The binder covered a largely helical surface of a bacterial Fe-S metabolism associated domain-containing protein, where exposed isoleucines lay among charged side chains and neighbouring loops.

Target sequence: MTTELPPKLKDLVEDFAFVDRNERIELLIEYADKFEDVPERIATRPFPAENHVERCESDAYVFPEELPDGTLKFHFAVENPQGISAKAWAAIMDQTLSGEPLETVAGLPCDVVFTIYGKEISMGKGQGLMGMADMVSAMARRKMKEKAAAN

Starting design, a 68-residue minibinder with two helices: NDLDEGSTDAQFAYLKKQFEYFKPILDRLKAKIEEYAAKGNFEKKNKYTKQYNVVDDELQKLAKKYLL

A model of the two together, with the target as the first chain:
């Protein structure tokens, strides 16, 4: 099993390594501000339970959209009004993983959350953010299996 | 001052405004700390460090409440 980060995510993590803790917080706020709610063409309320991230305080949902090239675009909903950290993580994952090769996304290590948010993130928020990452990687692995079975 | 917990946009806007206002102040204070450390002026270095820590502590409380 590879422990290497997906390339675009690795670049982002390196950018976070250059900043102090207040600059890190500022970057995370900027990513949260970029968050886009799942479009109605992909999902409408009430959302399916299968898309719900378990043990996430922010009440997050993940929705894959298959693109014409066979990769996935990831969409998110964050139902907790105070889910700023989940919105930031959703925006980061969309920017760095959507449209990437499925094998790359499938190899996403969920503990990268602690590298990006730092040691000061609460365990509850950290667990929820890892859950979002686990769903994204699991969706990519499922798609790979589907494509392998069709060949 | 805490905002109404039911207003997501207001709480996020408050966090953003606090960081937009105070982050440049921290940057200037950090530059002053470094300047006086290089000059060996520990009295001024410590003065600006104390000011830095007051602002930094408040921003960390906000980050912990809303982000971390």
């Amino acid at each position: 099993m590879t422990t290497e980060l997906p390339p675009k995510l690795k670049d982002l993590v390196e950018d976070f390594a250059f900043v102090d803790r207040n600059e890190r917080i500022e970057l995370l706020i900027e990513y949260a501000d970029k968050f886009e709610d799942v479009p109605e063409r992909i999902a409408t309320r009430p959302f399916p339970a299968e898309n719900h991230v378990e043990r996430c305080e922010s009440d997050a949902y993940v929705f894959p959209e298959e693109l014409p090239d066979g990769t996935l675009k990831f969409h998110f909903a964050v139902e907790n009004p105070q889910g700023i950290s989940a919105k930031a993580w959703a925006a980061i994952m969309d920017q760095t993983l959507s449209g990437e090769p499925l094998e790359t996304v499938a190899g996403l290590p969920c503990d990268v959350v602690f590298t990006i948010y730092g040691k000061e993130i609460s365990m509850g928020k950290g667990q929820g953010l890892m859950g979002m990452a686990d769903m994204v990687s699991a969706m990519a692995r499922r798609k790979m299996k589907e494509k392998a079975a069709a060949n | 001052n805490d905002l109404d917990e039911g207003s997501t946009d207001a709480q996020f806007a408050y966090l953003k405004k606090q960081f937009e206002y105070f982050k440049p102040i921290l940057d200037r204070l950090k530059a002053k700390i470094e300047e006086y450390a290089a000059k060996g002026n520990f009295e001024k270095k410590n003065k600006y460090t104390k000011q830095y820590n007051v602002v930094d502590d408040e921003l960390q409380k906000l980050a912990k409440k809303y982000l971390l």

All structures and outcomes came from computation, not from experiment. Each mutant was built on and compared with the reference, the best design up to that point, and its edits were kept only if it became the new reference.

## Mutant 1

K16->G + Y66->M replaced a first-helix lysine that touched target I29 and paired with target D33, and a second-helix tyrosine that grazed target Q82 and I84. Predicted binding was much weaker. No reliable complex emerged; glycine may have cost both the salt bridge and helix stability.

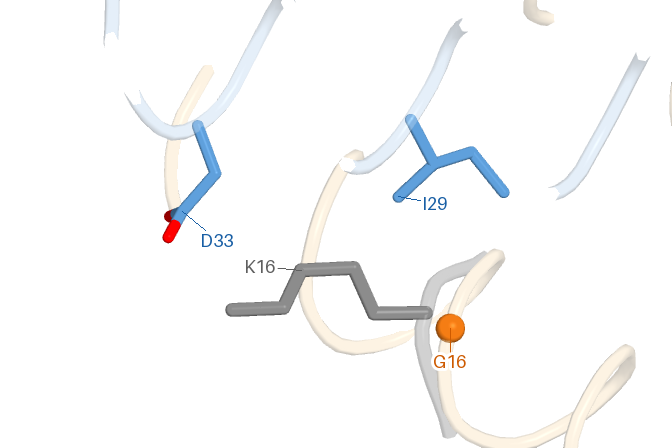
K16->G near target I29 and D33, with the old side chain gray, the new residue orange and target residues blue. These views use one predicted model apiece and draw its polar contacts as dashes; only those that persist from model to model count as bonds in the text.

## Mutant 2

D56->Q + L68->A changed a second-helix aspartate bonded to target R21 and N22, and the terminal leucine, which rested on target I121 and hydrogen-bonded through its backbone to target S122. Predicted binding was greatly reduced. The binder's placement became uncertain, perhaps through loss of both charge pairing and nonpolar contact.

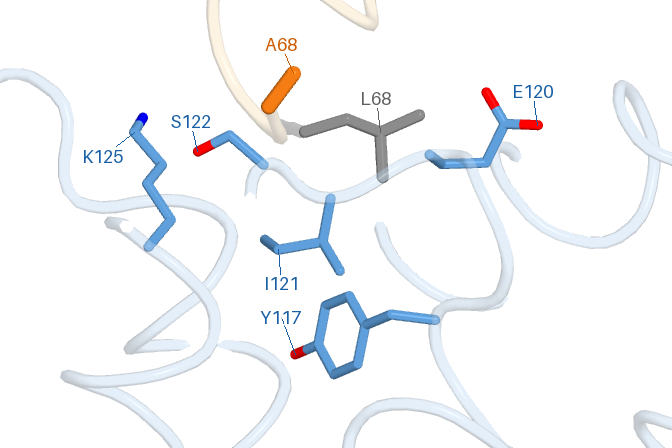
L68->A near target I121 and S122.

## Mutant 3

Q60->E + K64->L altered the second helix, where Q60 touched target R21 and hydrogen-bonded to target N22, and K64 bonded to the backbone of target E120. Predicted binding was essentially unchanged. E60 formed a salt bridge with target R21, possibly offsetting the lost hydrogen bonds.

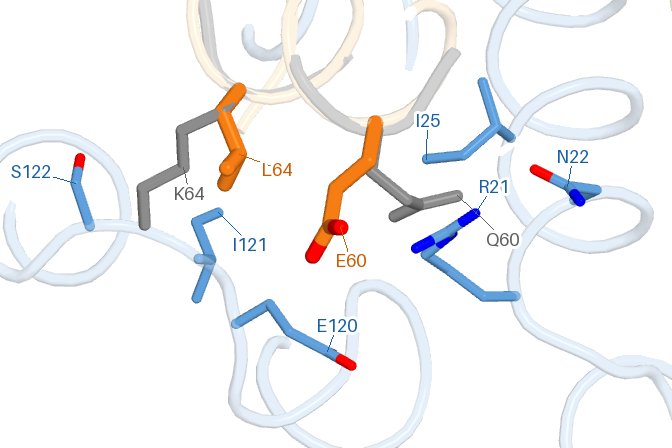
Q60->E + K64->L near target R21, N22 and E120.

## Mutant 4

F19->A removed a first-helix ring that lay against target I25 and I29. This mutant was expected to be a stronger binder and became the reference. Alanine made little contact, but binder K30 gained a salt bridge with target E23, and binder Y52 gained hydrogen bonds to target D20 and N22. Binder K23 and D56 lost some contacts. Removing the ring may have let the helices settle more favorably.

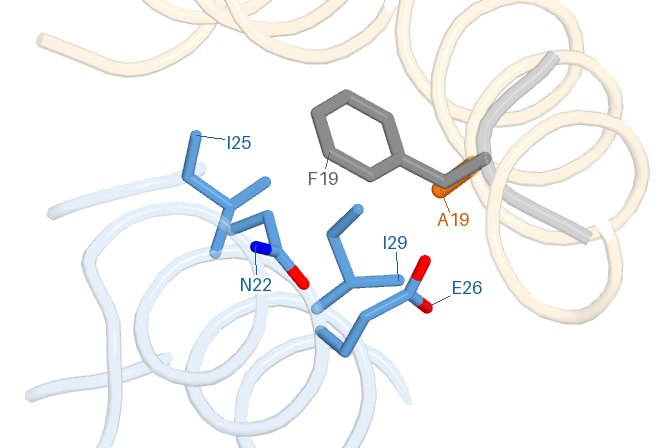
F19->A near target I25, E26 and I29.

## Mutant 5

L15->F enlarged a first-helix residue resting on target I29. The edit was predicted to weaken binding greatly. The ring also reached target I25 and I84, but binder K30 lost its salt bridge with target E23, suggesting that the added bulk shifted the binder.

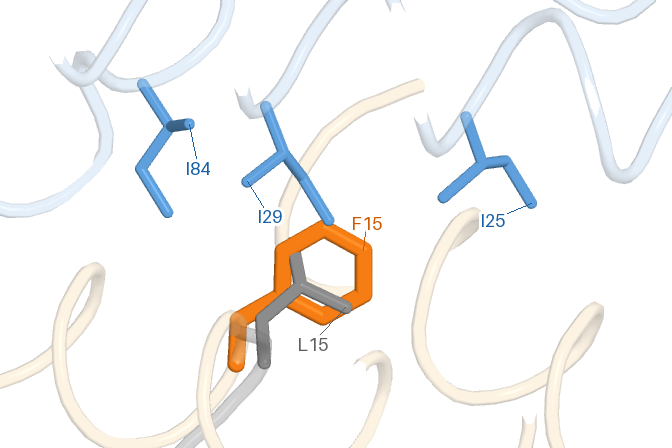
L15->F near target I25, I29 and I84.

## Mutant 6

In the first helix, D9->W + K23->N replaced an aspartate without steady target contact and a lysine lying against target E26. Predicted binding was far weaker. No dependable pose resulted, and the few original contacts did not explain so large an effect.

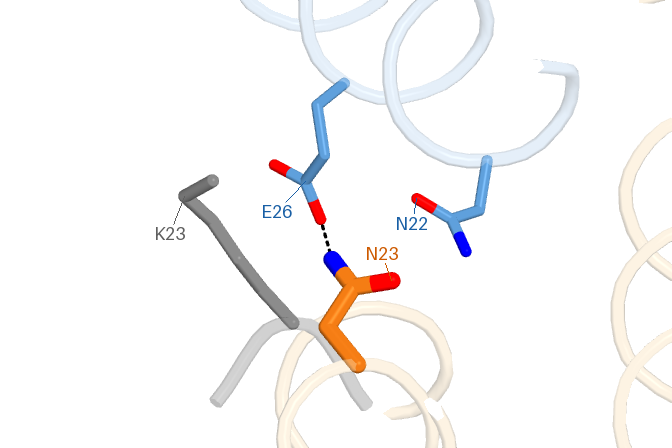
K23->N near target N22 and E26.

## Mutant 7

Y52->K + Y66->Q exchanged two second-helix tyrosines: Y52 hydrogen-bonded to target D20 and N22, while Y66 skimmed target I84. The pair sharply reduced predicted binding. The complex was poorly defined, possibly because the Y52 bonds were lost, though Y66 may also have supported the fold.

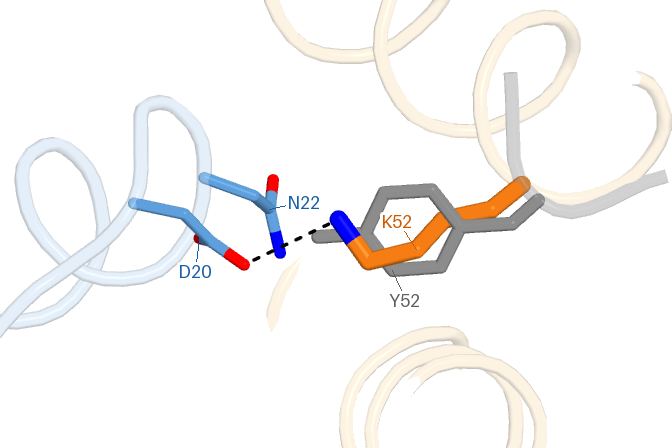
Y52->K near target D20 and N22.

## Mutant 8

K16->I + Q60->F put hydrophobic residues in place of the lysine contacting target I29 and D33 and the glutamine beside target R21. Predicted binding stayed about the same. I16 touched target D33 without a salt bridge, while F60 spread across target R21, I25 and E120, so a loss and a gain may have cancelled.

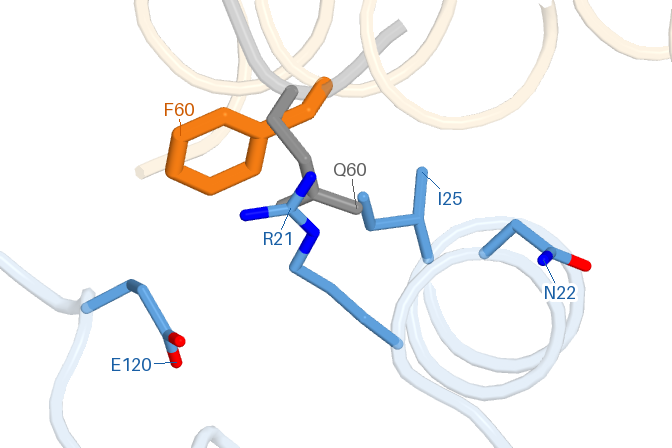
Q60->F near target R21, I25 and E120.

## Mutant 9

F12->N replaced the first-helix ring seated among target I29, A32, D33 and I84. The mutant was expected to be a much weaker binder. It could not be placed reliably; a small amide probably covered this mostly nonpolar patch poorly.

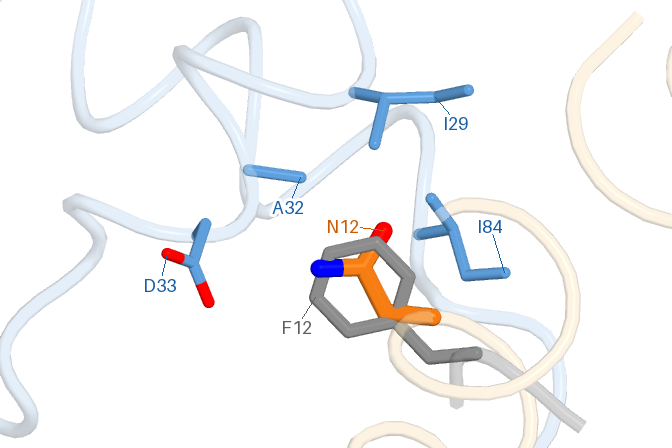
F12->N near target I29, A32, D33 and I84.

## Mutant 10

F12->Y added a hydroxyl to the same ring, beside target I29, A32, D33 and I84. Predicted binding was again greatly reduced. The pose was uncertain, suggesting that the site lacked room or a hydrogen-bonding partner for the hydroxyl.

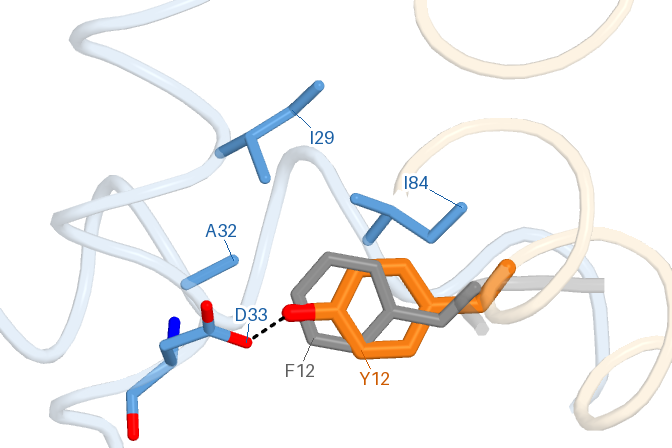
F12->Y near target I29, A32, D33 and I84.

## Mutant 11

Q60->A + L67->G trimmed the glutamine next to target R21 and a second-helix leucine nestled against target L28, I84 and S85. Together they were predicted to weaken binding severely. No convincing complex formed, plausibly because glycine removed hydrophobic contact and loosened the helix end, although neither edit was tested alone.

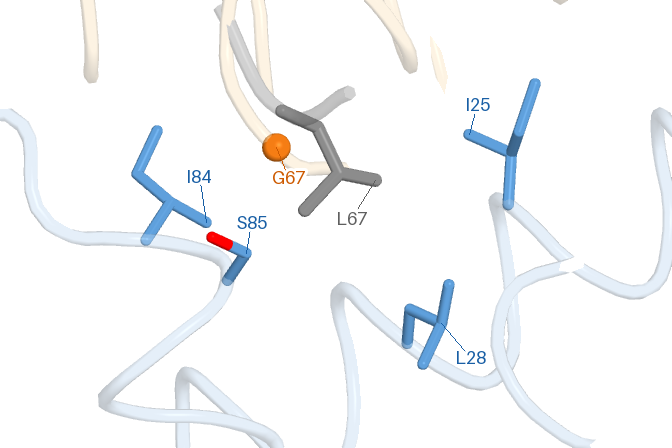
L67->G, laid onto the earlier design's pose, near target L28, I84 and S85.

## Mutant 12

F12->K + K30->R changed the ring covering target I29 and I84, and a first-helix lysine paired with target D20 and E23. Predicted binding was much weaker. The binding mode was unresolved; since arginine preserved the charge at position 30, lysine on the nonpolar patch seemed the likelier cause.

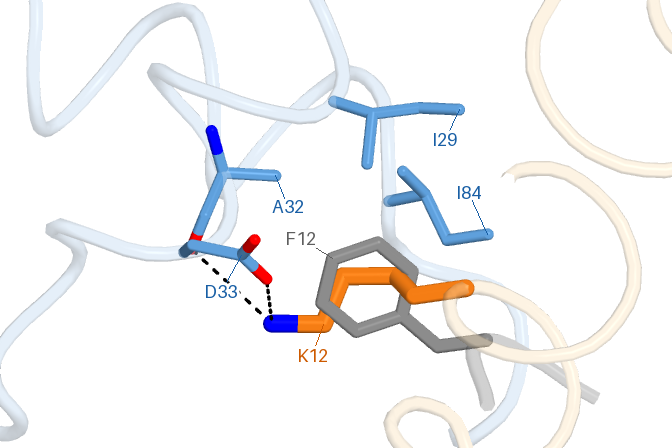
F12->K near target I29, A32, D33 and I84.

## Mutant 13

A63->W + L68->V enlarged a second-helix alanine facing target I25 and shortened the leucine on target I121. A far weaker binder was expected. No trustworthy pose was found; tryptophan may have crowded the interface, or valine may have fallen short of its partner.

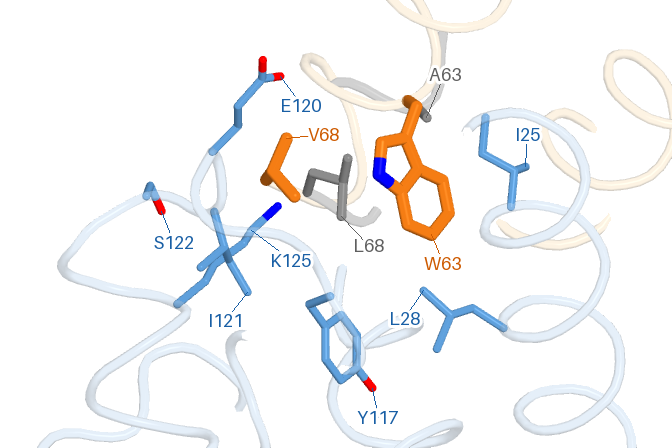
A63->W + L68->V near target I25, I121 and S122.

## Mutant 14

D56->W replaced the aspartate that lay against target R21 and formed a salt bridge with it. This single edit greatly reduced predicted binding. The binder had no clear placement, probably reflecting lost charge pairing, excess bulk or both.

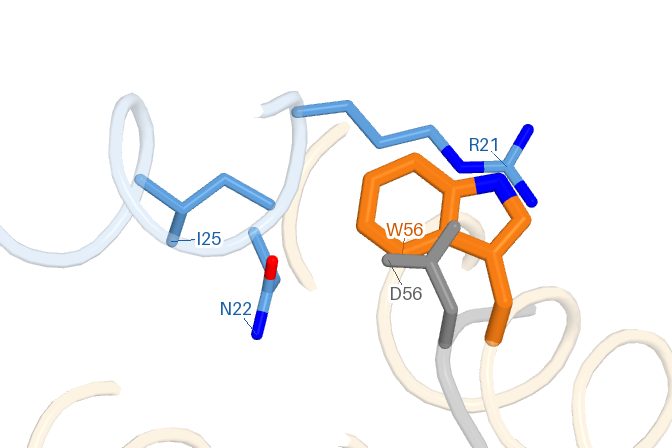
D56->W near target R21, N22 and I25.

## Mutant 15

Q11->E + L68->E substituted acids for a first-helix glutamine brushing target Q82 and I84, and the leucine beside target I121 and S122. Predicted binding was far weaker. The modelled complex was unreliable; a carboxylate presumably suited the leucine's nonpolar site poorly, though E11 may have contributed.

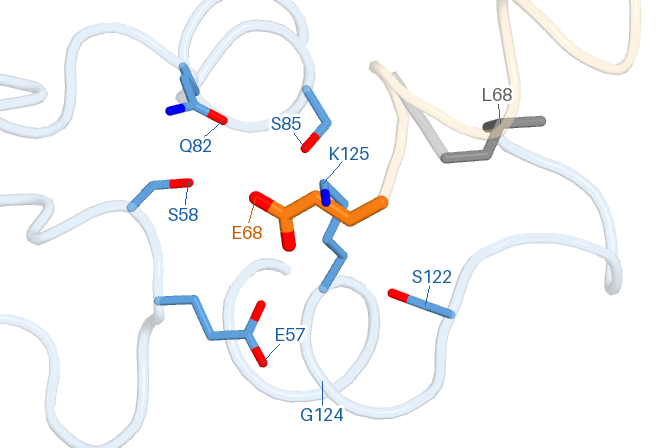
L68->E, laid onto the earlier design's pose, with target S122, G124 and K125.

## Mutant 16

E20->D + Q60->L altered a first-helix glutamate that scarcely reached target E26, and the glutamine against target R21. Predicted binding was improved, and both edits joined F19->A in the reference. L60 contacted target R21 and E120, while hydrogen bonds formed from binder Q11 to target Q82 and from binder D56 to target N22. Binder D20 sat near the like charge of target E26, so leucine against the aliphatic stems of its charged neighbours seemed the likelier benefit, but the edits were not separated.

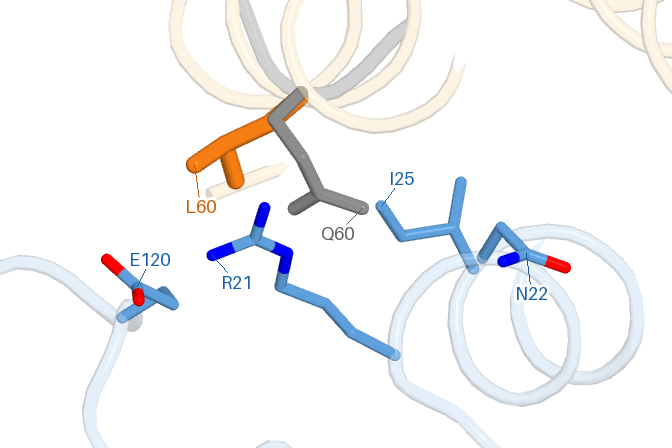
Q60->L near target R21 and E120.

## Mutant 17

F12->W + Y52->L enlarged the ring on target I29, A32, D33 and I84, and replaced the tyrosine bonded to target D20 and N22. The combination was predicted to weaken binding greatly. W12 kept the same neighbours, but L52 made no lasting contact, and binder K16 lost its salt bridge with target D33. Crowding or lost hydrogen bonds could have been responsible.

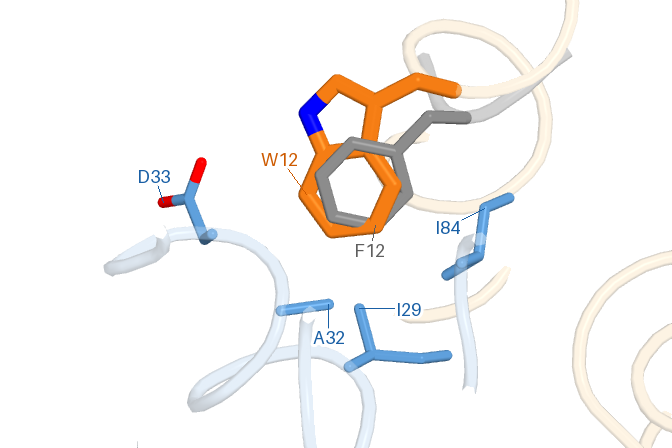
F12->W near target I29, A32, D33 and I84.

## Mutant 18

L60->Q + L68->F replaced two leucines, the first touching target R21 and E120, the second target E120 and I121. Predicted binding was much reduced. Q60 hydrogen-bonded to target N22, and F68 kept its backbone bonds while also reaching target I25, L28 and Y117. Binder Q11 and L26 lost contacts, so the ring may have displaced the binder, although giving up L60 could also have mattered.

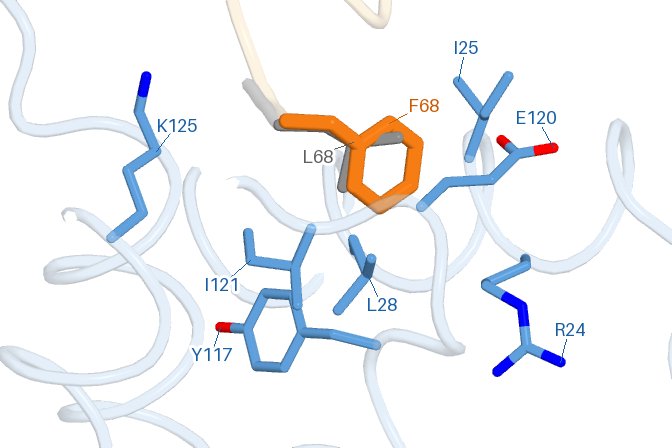
L68->F near target I25, L28, Y117 and I121.

## Final design

Mutant 16, carrying F19->A + E20->D + Q60->L, ranked best, with far stronger predicted binding than the starting design.

Final sequence: NDLDEGSTDAQFAYLKKQADYFKPILDRLKAKIEEYAAKGNFEKKNKYTKQYNVVDDELLKLAKKYLL

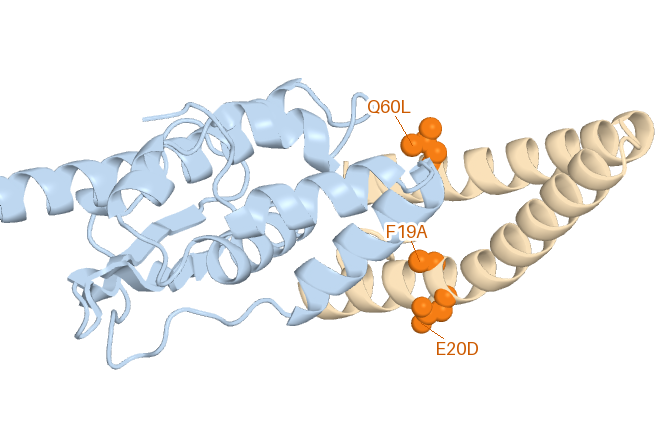
The final complex, with the target pale blue, the binder pale orange and side chains differing from the start as orange spheres.

The predictions favored a hydrophobic centre of closely fitted side chains: binder F12 and L15 on target I29, binder A63 on target I25, binder L67 on target L28 and I84, and binder L68 on target I121. Alanine was preferred to phenylalanine at position 19, and leucine suited position 60. Around this centre, binder K16, K30 and D56 offered opposite charges to target D33, D20/E23 and R21, respectively, while binder Y52 and the terminal backbone supplied hydrogen bonds.

Single edits argued against asparagine or tyrosine at binder position 12, phenylalanine at 15 and tryptophan at 56. Paired edits argued, less directly, against glycine at 16 or 67 and against replacing Y52 or L68. Overall, the predictions favored a snug nonpolar fit with complementary charges around it over larger side chains that merely touched more of the target.